# Substitutions in a nanobody against a 2Fe-2S ferredoxin-type protein

The target is a 2Fe-2S ferredoxin-type domain-containing protein.

Target sequence: MPKVVILKDGLRHEGEVRPNTNLVVRAGIKQFPFPHLRYSCGMGKCATCTCKVHQGAEHLAEPNWKEKKQLGERLEQGYRLACQLWINHDIEISQDDATAS

Starting nanobody, numbered sequentially along the chain: QVQLVESGGGLVQAGGSLRLSCAASGRSSSPYAMAWFRQAPGKEREFVAAVRRSGNTYYADSVKGRFTISRDNAKNTVFLQMNSLKPEDTAVYYCAASIYYLRYFRAEKFKYWGQGTQVTVSS

Structure prediction before any mutation:
């Protein structure tokens, strides 16, 4: 089972998920990574779920058009929209960046 | 960590052909992009060609129609077929790879680089 690490506010949150898991969907039903993962719309229409991928980026699908629209050049720095990711391999992400609040 | 190993460089007469290859190792999956850059003496490193994991290819204007980039995602290997070589193609050719998606193929955006292979085209 893929191991998921979320680095946020100086803390490390770990859990395992089934293959092909969307983290925002899982958080939405109150399972890990709830409550640690920041998100809002869940549909790629906002940037609230933005995360930086530190490990495992090469296993993720290429960014879709929503991610290209919302993130632009930040994609080149390893940023993705968590709501647009399906996890099949170990991954480490962070959400310490400022968000639209 | 990605390590890149280049091969295929050498000396060739103008009008000739060479095929460069670059294998990526140390990973279990394909980089998002692999590319070739070149640097001639006294010049800045310049983009030659790139291929995304999707198979989409991109070329500098100076090599379009003469060079063909291709990629074997199963083996994480990129190839550059160079035909109709000219003396101005003389340079050290570098393989580069990115584990992040790149919108544009600028040298400073690539984290992983090979050691380079010399291509010399004589008249």
């Amino acid at each position: 089972m893929p191991k998921v690490v979320i680095l946020k506010d100086g803390l490390r949150h770990e859990g395992e998920v089934r293959p092909n898991t969307n983290l925002v969907v899982r958080a939405g039903i109150k399972q890990f990574p709830f409550p640690h993962l920041r998100y809002s719309c869940g549909m790629g229409k906002c940037a609230t779920c933005t995360c930086k991928v530190h490990q495992g980026a090469e296993h993720l699908a290429e960014p879709n058009w929503k991610e290209k629209k919302q993130l632009g050049e930040r994609l080149e720095q390893g940023y993705r929209l968590a709501c647009q990711l399906w996890i099949n391999h170990d991954i480490e992400i962070s959400q310490d960046d400022a968000t639209a609040s | 960590q990605v390590q890149l190993v280049e091969s295929g460089g050498g000396l060739v007469q103008a009008g000739g052909s060479l095929r460069l290859s670059c294998a990526a190792s140390g990973r279990s999956s394909s980089p998002y992009a692999m590319a070739w850059f070149r640097q001639a003496p006294g010049k800045e490193r310049e983009f030659v060609a790139a291929v995304r994991r999707s198979g989409n290819t991109y070329y500098a204007d100076s090599v379009k129609g003469r060079f063909t980039i291709s990629r074997d995602n199963a083996k994480n290997t990129v190839f550059l077929q160079m035909n109709s070589l000219k003396p101005e193609d003389t340079a050290v050719y570098y393989c580069a790879a990115s584990i992040y998606y790149l919108r544009y193929f600028r040298a400073e955006k690539f984290k992983y680089w090979g050691q380079g292979t010399q291509v010399t085209v004589s008249s």

All structures and outcomes here are computed predictions, and none is measured.

## 1. L102Y

Is the binder's L102Y mutant worth pursuing? No, it is predicted to bind worse than the starting design. In CDR3, L102 rests against target E76. Tyrosine leaves the complex without a reliable model, perhaps because its ring is too bulky here.

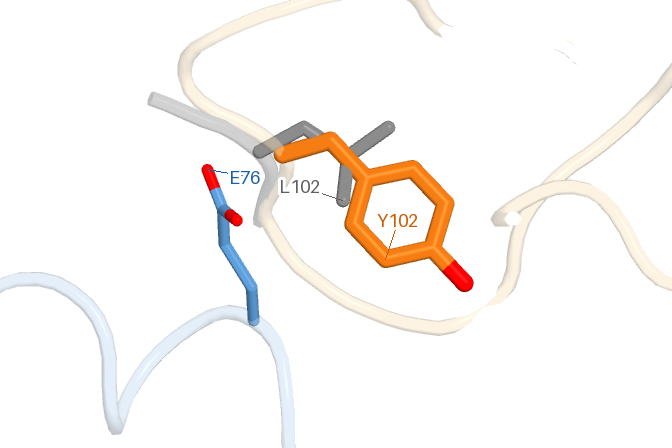
L102Y beside target E76, with the old side chain gray, the new one orange and the target blue. Here and below, any dashes link polar atoms that lie close in one sampled model; only those that persist from model to model count as bonds in the text.

## 2. Y100F/Y101H

Does Y100F/Y101H hurt or help? It hurts predicted binding. In CDR3, Y100 hydrogen-bonds to the target's V53 backbone, while Y101 lies against target P63, K68 and L75. The mutant cannot be placed with confidence, and either the missing hydroxyl at 100 or the smaller ring at 101 could be responsible.

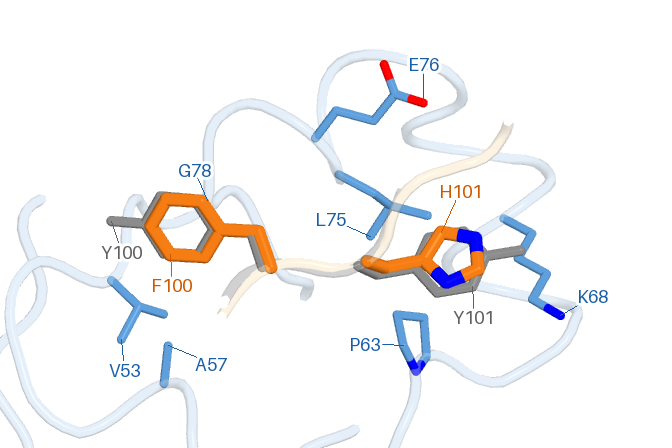
Y100F/Y101H with target V53, P63, K68 and L75.

## 3. Y32Q/L102V/R103Y

Does Y32Q/L102V/R103Y push affinity up or down? Neither direction, the prediction suggests. In CDR1, Q32 keeps hydrogen bonds to the target's A57 and L60 backbones but loses tyrosine's contacts with A61, E62 and R80. In CDR3, V102 only grazes target E76, while Y103 gains packing there. Gains and losses may cancel, and the starting design stays.

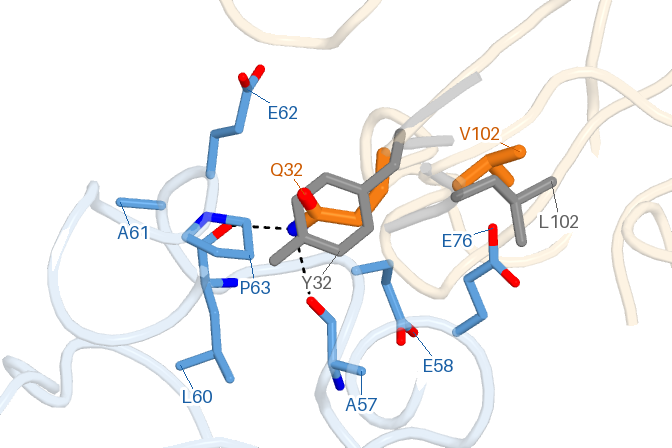
Y32Q and L102V with target A57, L60, E62 and E76.

## 4. S29D/S30W/R52G

Is S29D/S30W/R52G worth pursuing? No, its predicted binding is far worse. Binder S29 and, faintly, S30 touch target E58, while R52 in CDR2 brushes target E62. No dependable arrangement emerges for the mutant. Adding an acid and removing a base near two glutamates may be unfavorable, as may tryptophan's bulk.

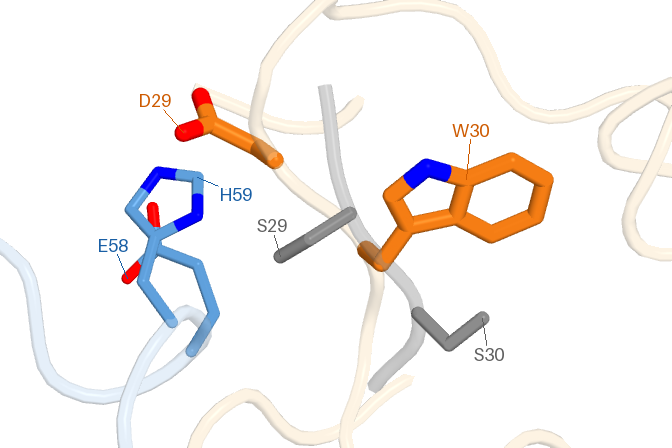
S29D and S30W near target E58 and H59.

## 5. S29L/S54F

Does S29L/S54F help or hurt? It hurts modelled binding badly. Binder S29 sits against target E58, and the backbone of binder S54 hydrogen-bonds to target E62. Large hydrophobic groups may suit this acidic edge poorly, but the mutant's placement is too uncertain to tell.

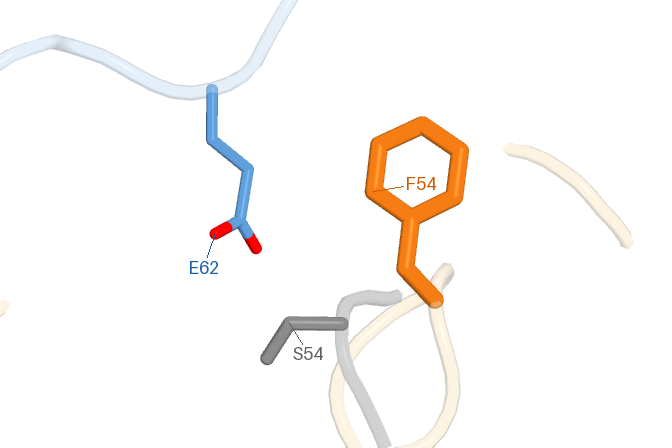
S54F beside target E62.

## 6. Y101W

Does Y101W move affinity up or down? Up, in the prediction, making this the best design so far. Tryptophan keeps tyrosine's packing against target P63, K68 and L75 and also reaches E62. Its broader ring apparently outweighs two lost contacts, binder S54 with target E62 and binder R103 with target G72.

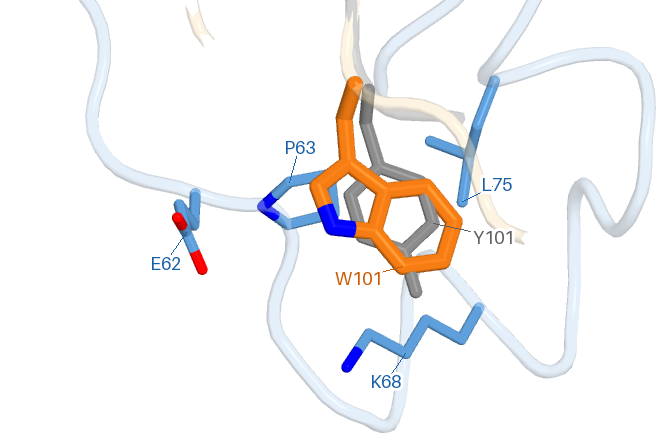
Y101W with target E62, P63, K68 and L75.

## 7. Y100Q

Is Y100Q worth adding to the W101 design? No, it is expected to bind worse. Tyrosine bonds to the target's V53 backbone and nestles against A57, E76, Q77 and G78. Glutamine only skims target L75, E76 and G78, suggesting that a flexible polar group cannot replace the ring and its hydroxyl.

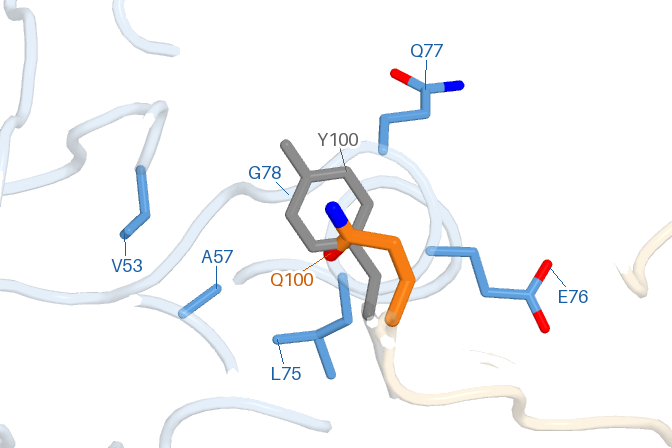
Y100Q with target V53, A57, E76 and G78.

## 8. R103Y

Does R103Y alone hurt or help? It helps predicted binding and is carried forward. Arginine offers just a backbone hydrogen bond to target E76. Tyrosine retains it, bonds to the target's G72 backbone and lies along G72, E73, L75 and E76. The start of this helix seems to reward a ring more than a positive charge.

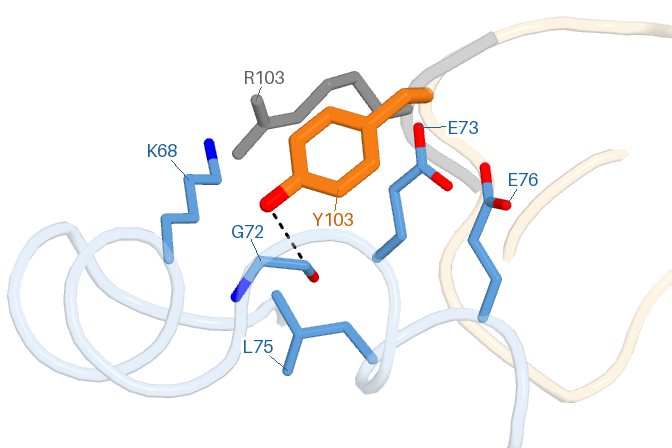
R103Y with target G72, E73, L75 and E76.

## 9. Y103E

Which way does Y103E push affinity? Sharply down, as modelled. All of the ring's contacts vanish, leaving only the backbone bond to target E76. Glutamate also brings a negative charge near target E73 and E76, which probably repel it.

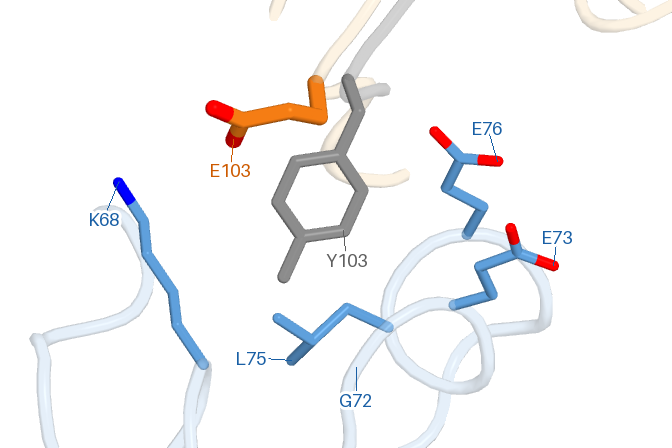
Y103E with target G72, E73 and E76.

## 10. R27F/R53S/Y100F

Is R27F/R53S/Y100F worth pursuing? No, it is predicted to bind much worse. Binder position 27 has no stable contact before or after. In CDR2, S53 loses arginine's bonds to the target's E58 and L60 backbones. Binder F100 loses the bond to target V53 and the packing on A57. Either set of losses could explain the drop.

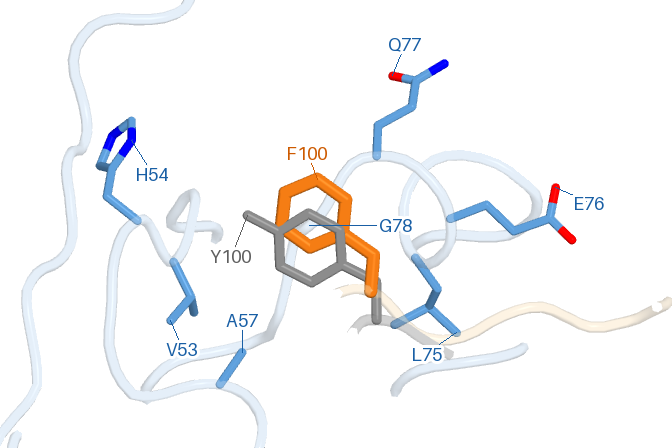
Y100F with target V53, A57, E76 and Q77.

## 11. L102F

Does L102F help or hurt? It hurts computed binding severely. Both side chains lean on target E76, although binder Y100 loses its own packing there and CDR1 gains contacts. These shifts hardly explain so large a drop. Together with L102Y, the result suggests that aromatic rings fit poorly at 102.

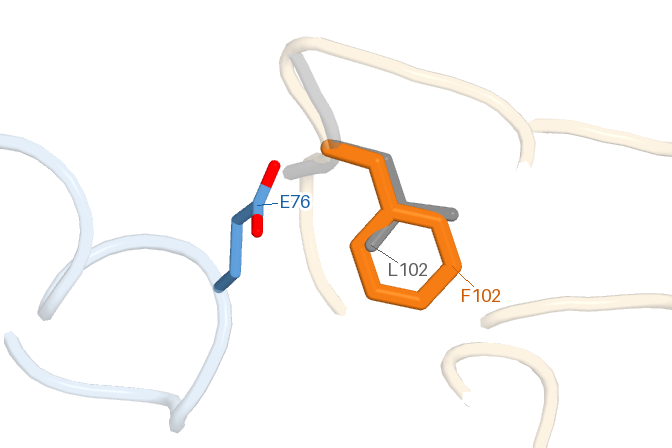
L102F beside target E76.

## 12. W101Y

Does the reversion W101Y send affinity up or down? Neither, it seems from the prediction, so W101 stays. Tyrosine still covers target P63, K68 and L75, giving up only E62. Tryptophan's earlier advantage is not evident with binder Y103 present, and the contacts do not say why.

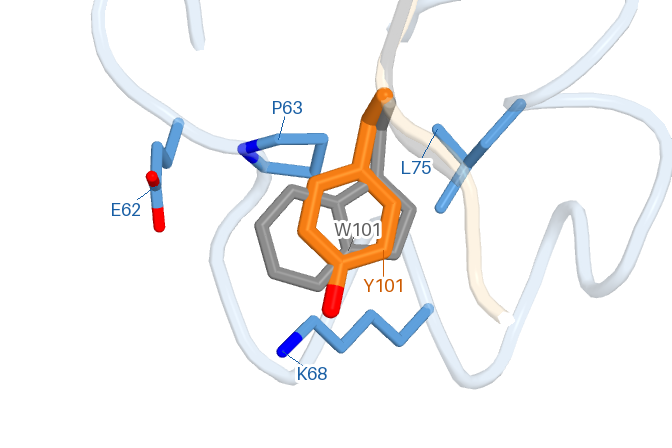
W101Y with target E62, P63, K68 and L75.

## 13. A33S/R53Y/Y58E

Is A33S/R53Y/Y58E worth pursuing? Yes, it is predicted to bind better and becomes the best design so far. Binder Y53 trades arginine's hydrogen bonds for packing against target E58 and H59. Binder S30 gains a backbone bond to target E58, while binder Y32 exchanges several hydrogen bonds for packing on target A57 and E58. Binder positions 33 and 58 make no lasting target contact but could act indirectly, so the credit belongs to the set.

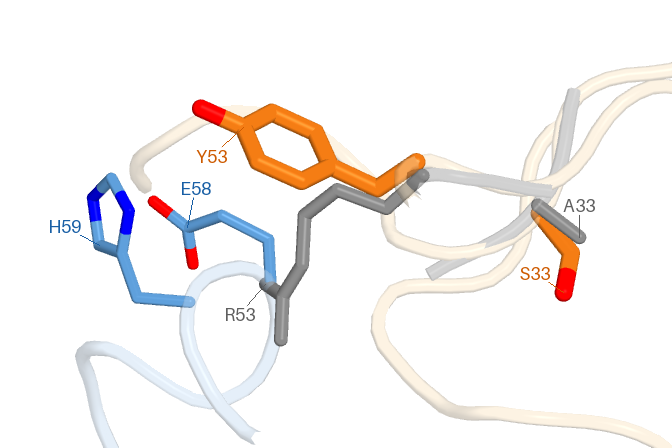
R53Y and A33S with target E58 and H59, the old binder overlaid on the new pose.

## 14. Y32L/K109S

Does Y32L/K109S hurt or help? It greatly hurts predicted binding. Binder L32 still meets target A57 and E58 but loses tyrosine's bonds to the L60 and E62 backbones. In CDR3, the short, neutral S109 cannot keep lysine's salt bridge to target E76. Both losses may matter.

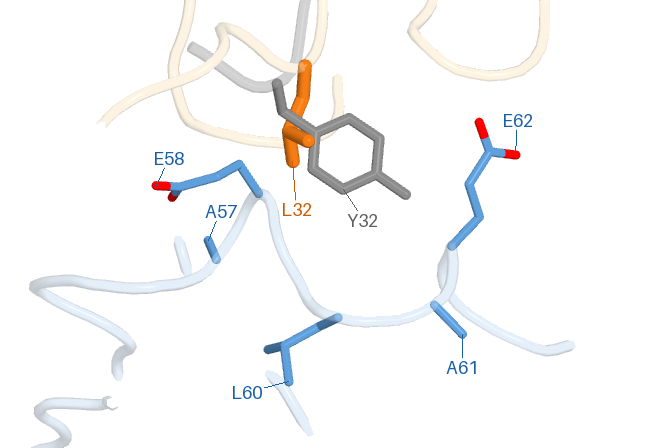
Y32L with target A57, E58, L60 and E62.

## 15. I99L

Does I99L raise or lower affinity? Neither, as computed, and it is not kept. Both isomers make only glancing contact with target A57 from CDR3. Elsewhere, binder R27 gains a bond to the target's H54 backbone while binder Y32 loses one to target E62, possibly an even trade.

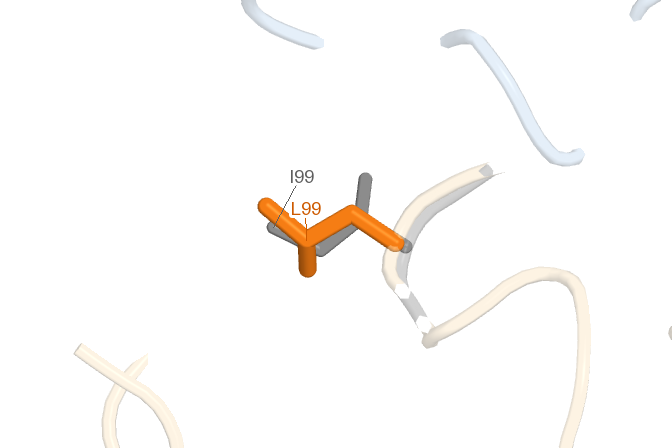
I99L, with no target residue close enough to draw.

## 16. Y53W/Y100F/K109R

Is Y53W/Y100F/K109R worth pursuing? No, its modelled binding is far weaker. Binder W53 largely loses tyrosine's packing against target E58 and H59. Binder F100 keeps its packing but lacks the hydroxyl to bond with target V53. Salt bridges from binder R109 to both target E73 and E76 apparently cannot compensate.

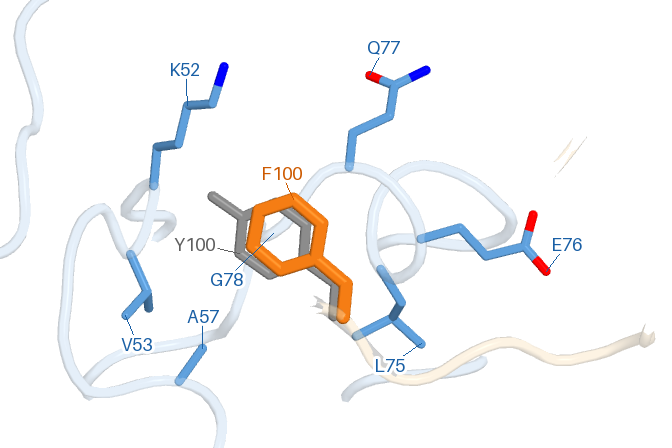
Y100F with target V53, A57, Q77 and G78.

## 17. W101Y

Does W101Y help or hurt now that A33S/R53Y/Y58E is in place? It hurts predicted binding heavily. Tyrosine holds only target P63, losing E62, K68 and L75, and binder S30 and Y32 shed contacts too. This substitution is neutral in mutant 12, so the rearranged interface seems to depend more on the larger ring.

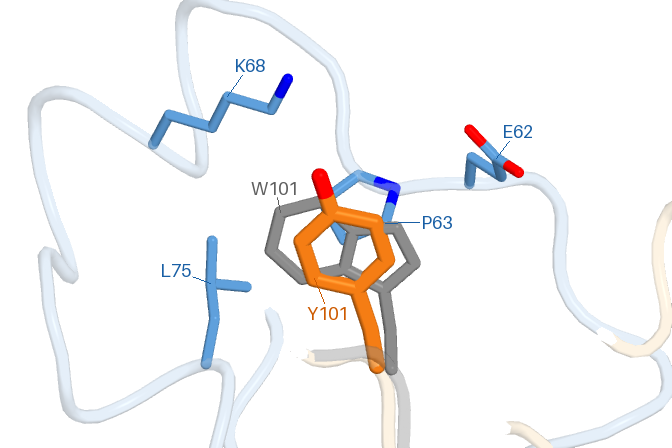
W101Y beside target E62, P63, K68 and L75.

## 18. P31T/Y53F/Y104Q

Does P31T/Y53F/Y104Q push affinity up or down? Neither way in the prediction, so the best design so far stands. Binder F53 covers target E58 and H59 as tyrosine does, suggesting that this hydroxyl is dispensable. Binder positions 31 and 104 scarcely reach target E58 and E76, respectively, before or after.

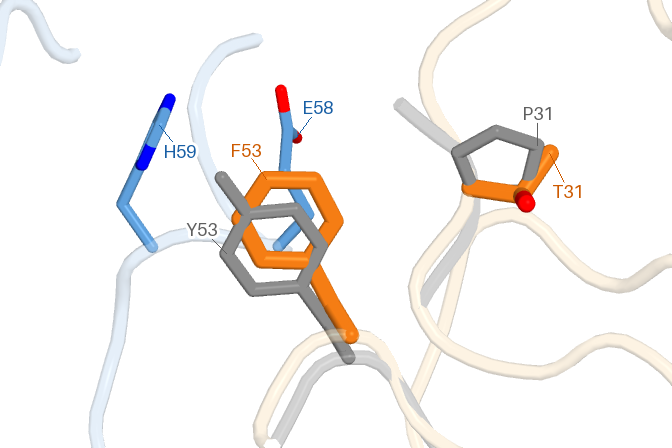
Y53F and P31T with target E58 and H59.

## 19. I99L/F105Y

Is I99L/F105Y worth pursuing? Yes, it is predicted to bind better and is kept. Binder L99 still just brushes target A57, and neither ring at 105 steadily touches the target. Binder R27 bonds to the target's H54 backbone and binder R52 gains a salt bridge to target E62, while binder S54 and Y103 give up some contacts. Since I99L alone is neutral, F105Y probably contributes indirectly, alone or together with it.

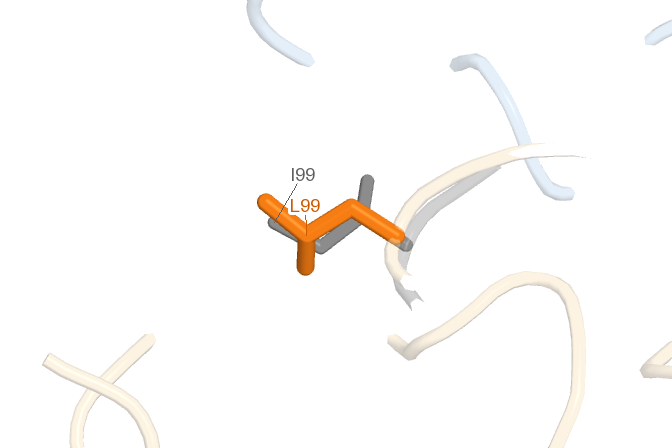
I99L, with no target residue within drawing range.

## What does this target want from a binder?

The best design overall carries A33S/R53Y/Y58E/I99L/Y101W/R103Y/F105Y. Its interface is confidently modelled, and it is predicted to bind far better than the start.

Final sequence: QVQLVESGGGLVQAGGSLRLSCAASGRSSSPYSMAWFRQAPGKEREFVAAVRYSGNTEYADSVKGRFTISRDNAKNTVFLQMNSLKPEDTAVYYCAASLYWLYYYRAEKFKYWGQGTQVTVSS

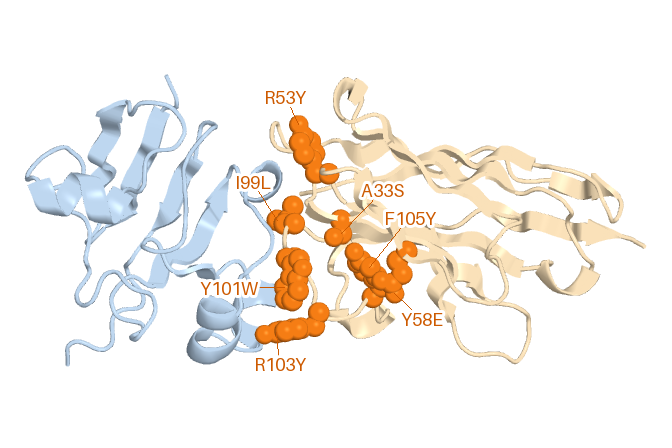
The final complex, with the target pale blue, the binder pale orange and side chains that differ from the start as orange spheres.

The predictions favor an aromatic CDR3. That means tyrosine at 100 to bond with the target's V53 backbone, tryptophan at 101 to span target E62, P63, K68 and L75, and tyrosine at 103 against target G72 and E76. Leucine at binder 102 and lysine at 109 add packing and a salt bridge around target E76.

Along the target's A57 to E62 stretch, the predictions favor tyrosine at binder 32 and tyrosine or phenylalanine at 53, with binder R52 pairing with target E62. This evidence comes from combined substitutions and is less certain.

The predictions argue against aromatic rings at binder 102, glutamate at 103 and replacing Y100. More tentatively, they disfavor bulky or acidic replacements for the binder's serines facing target E58 and E62.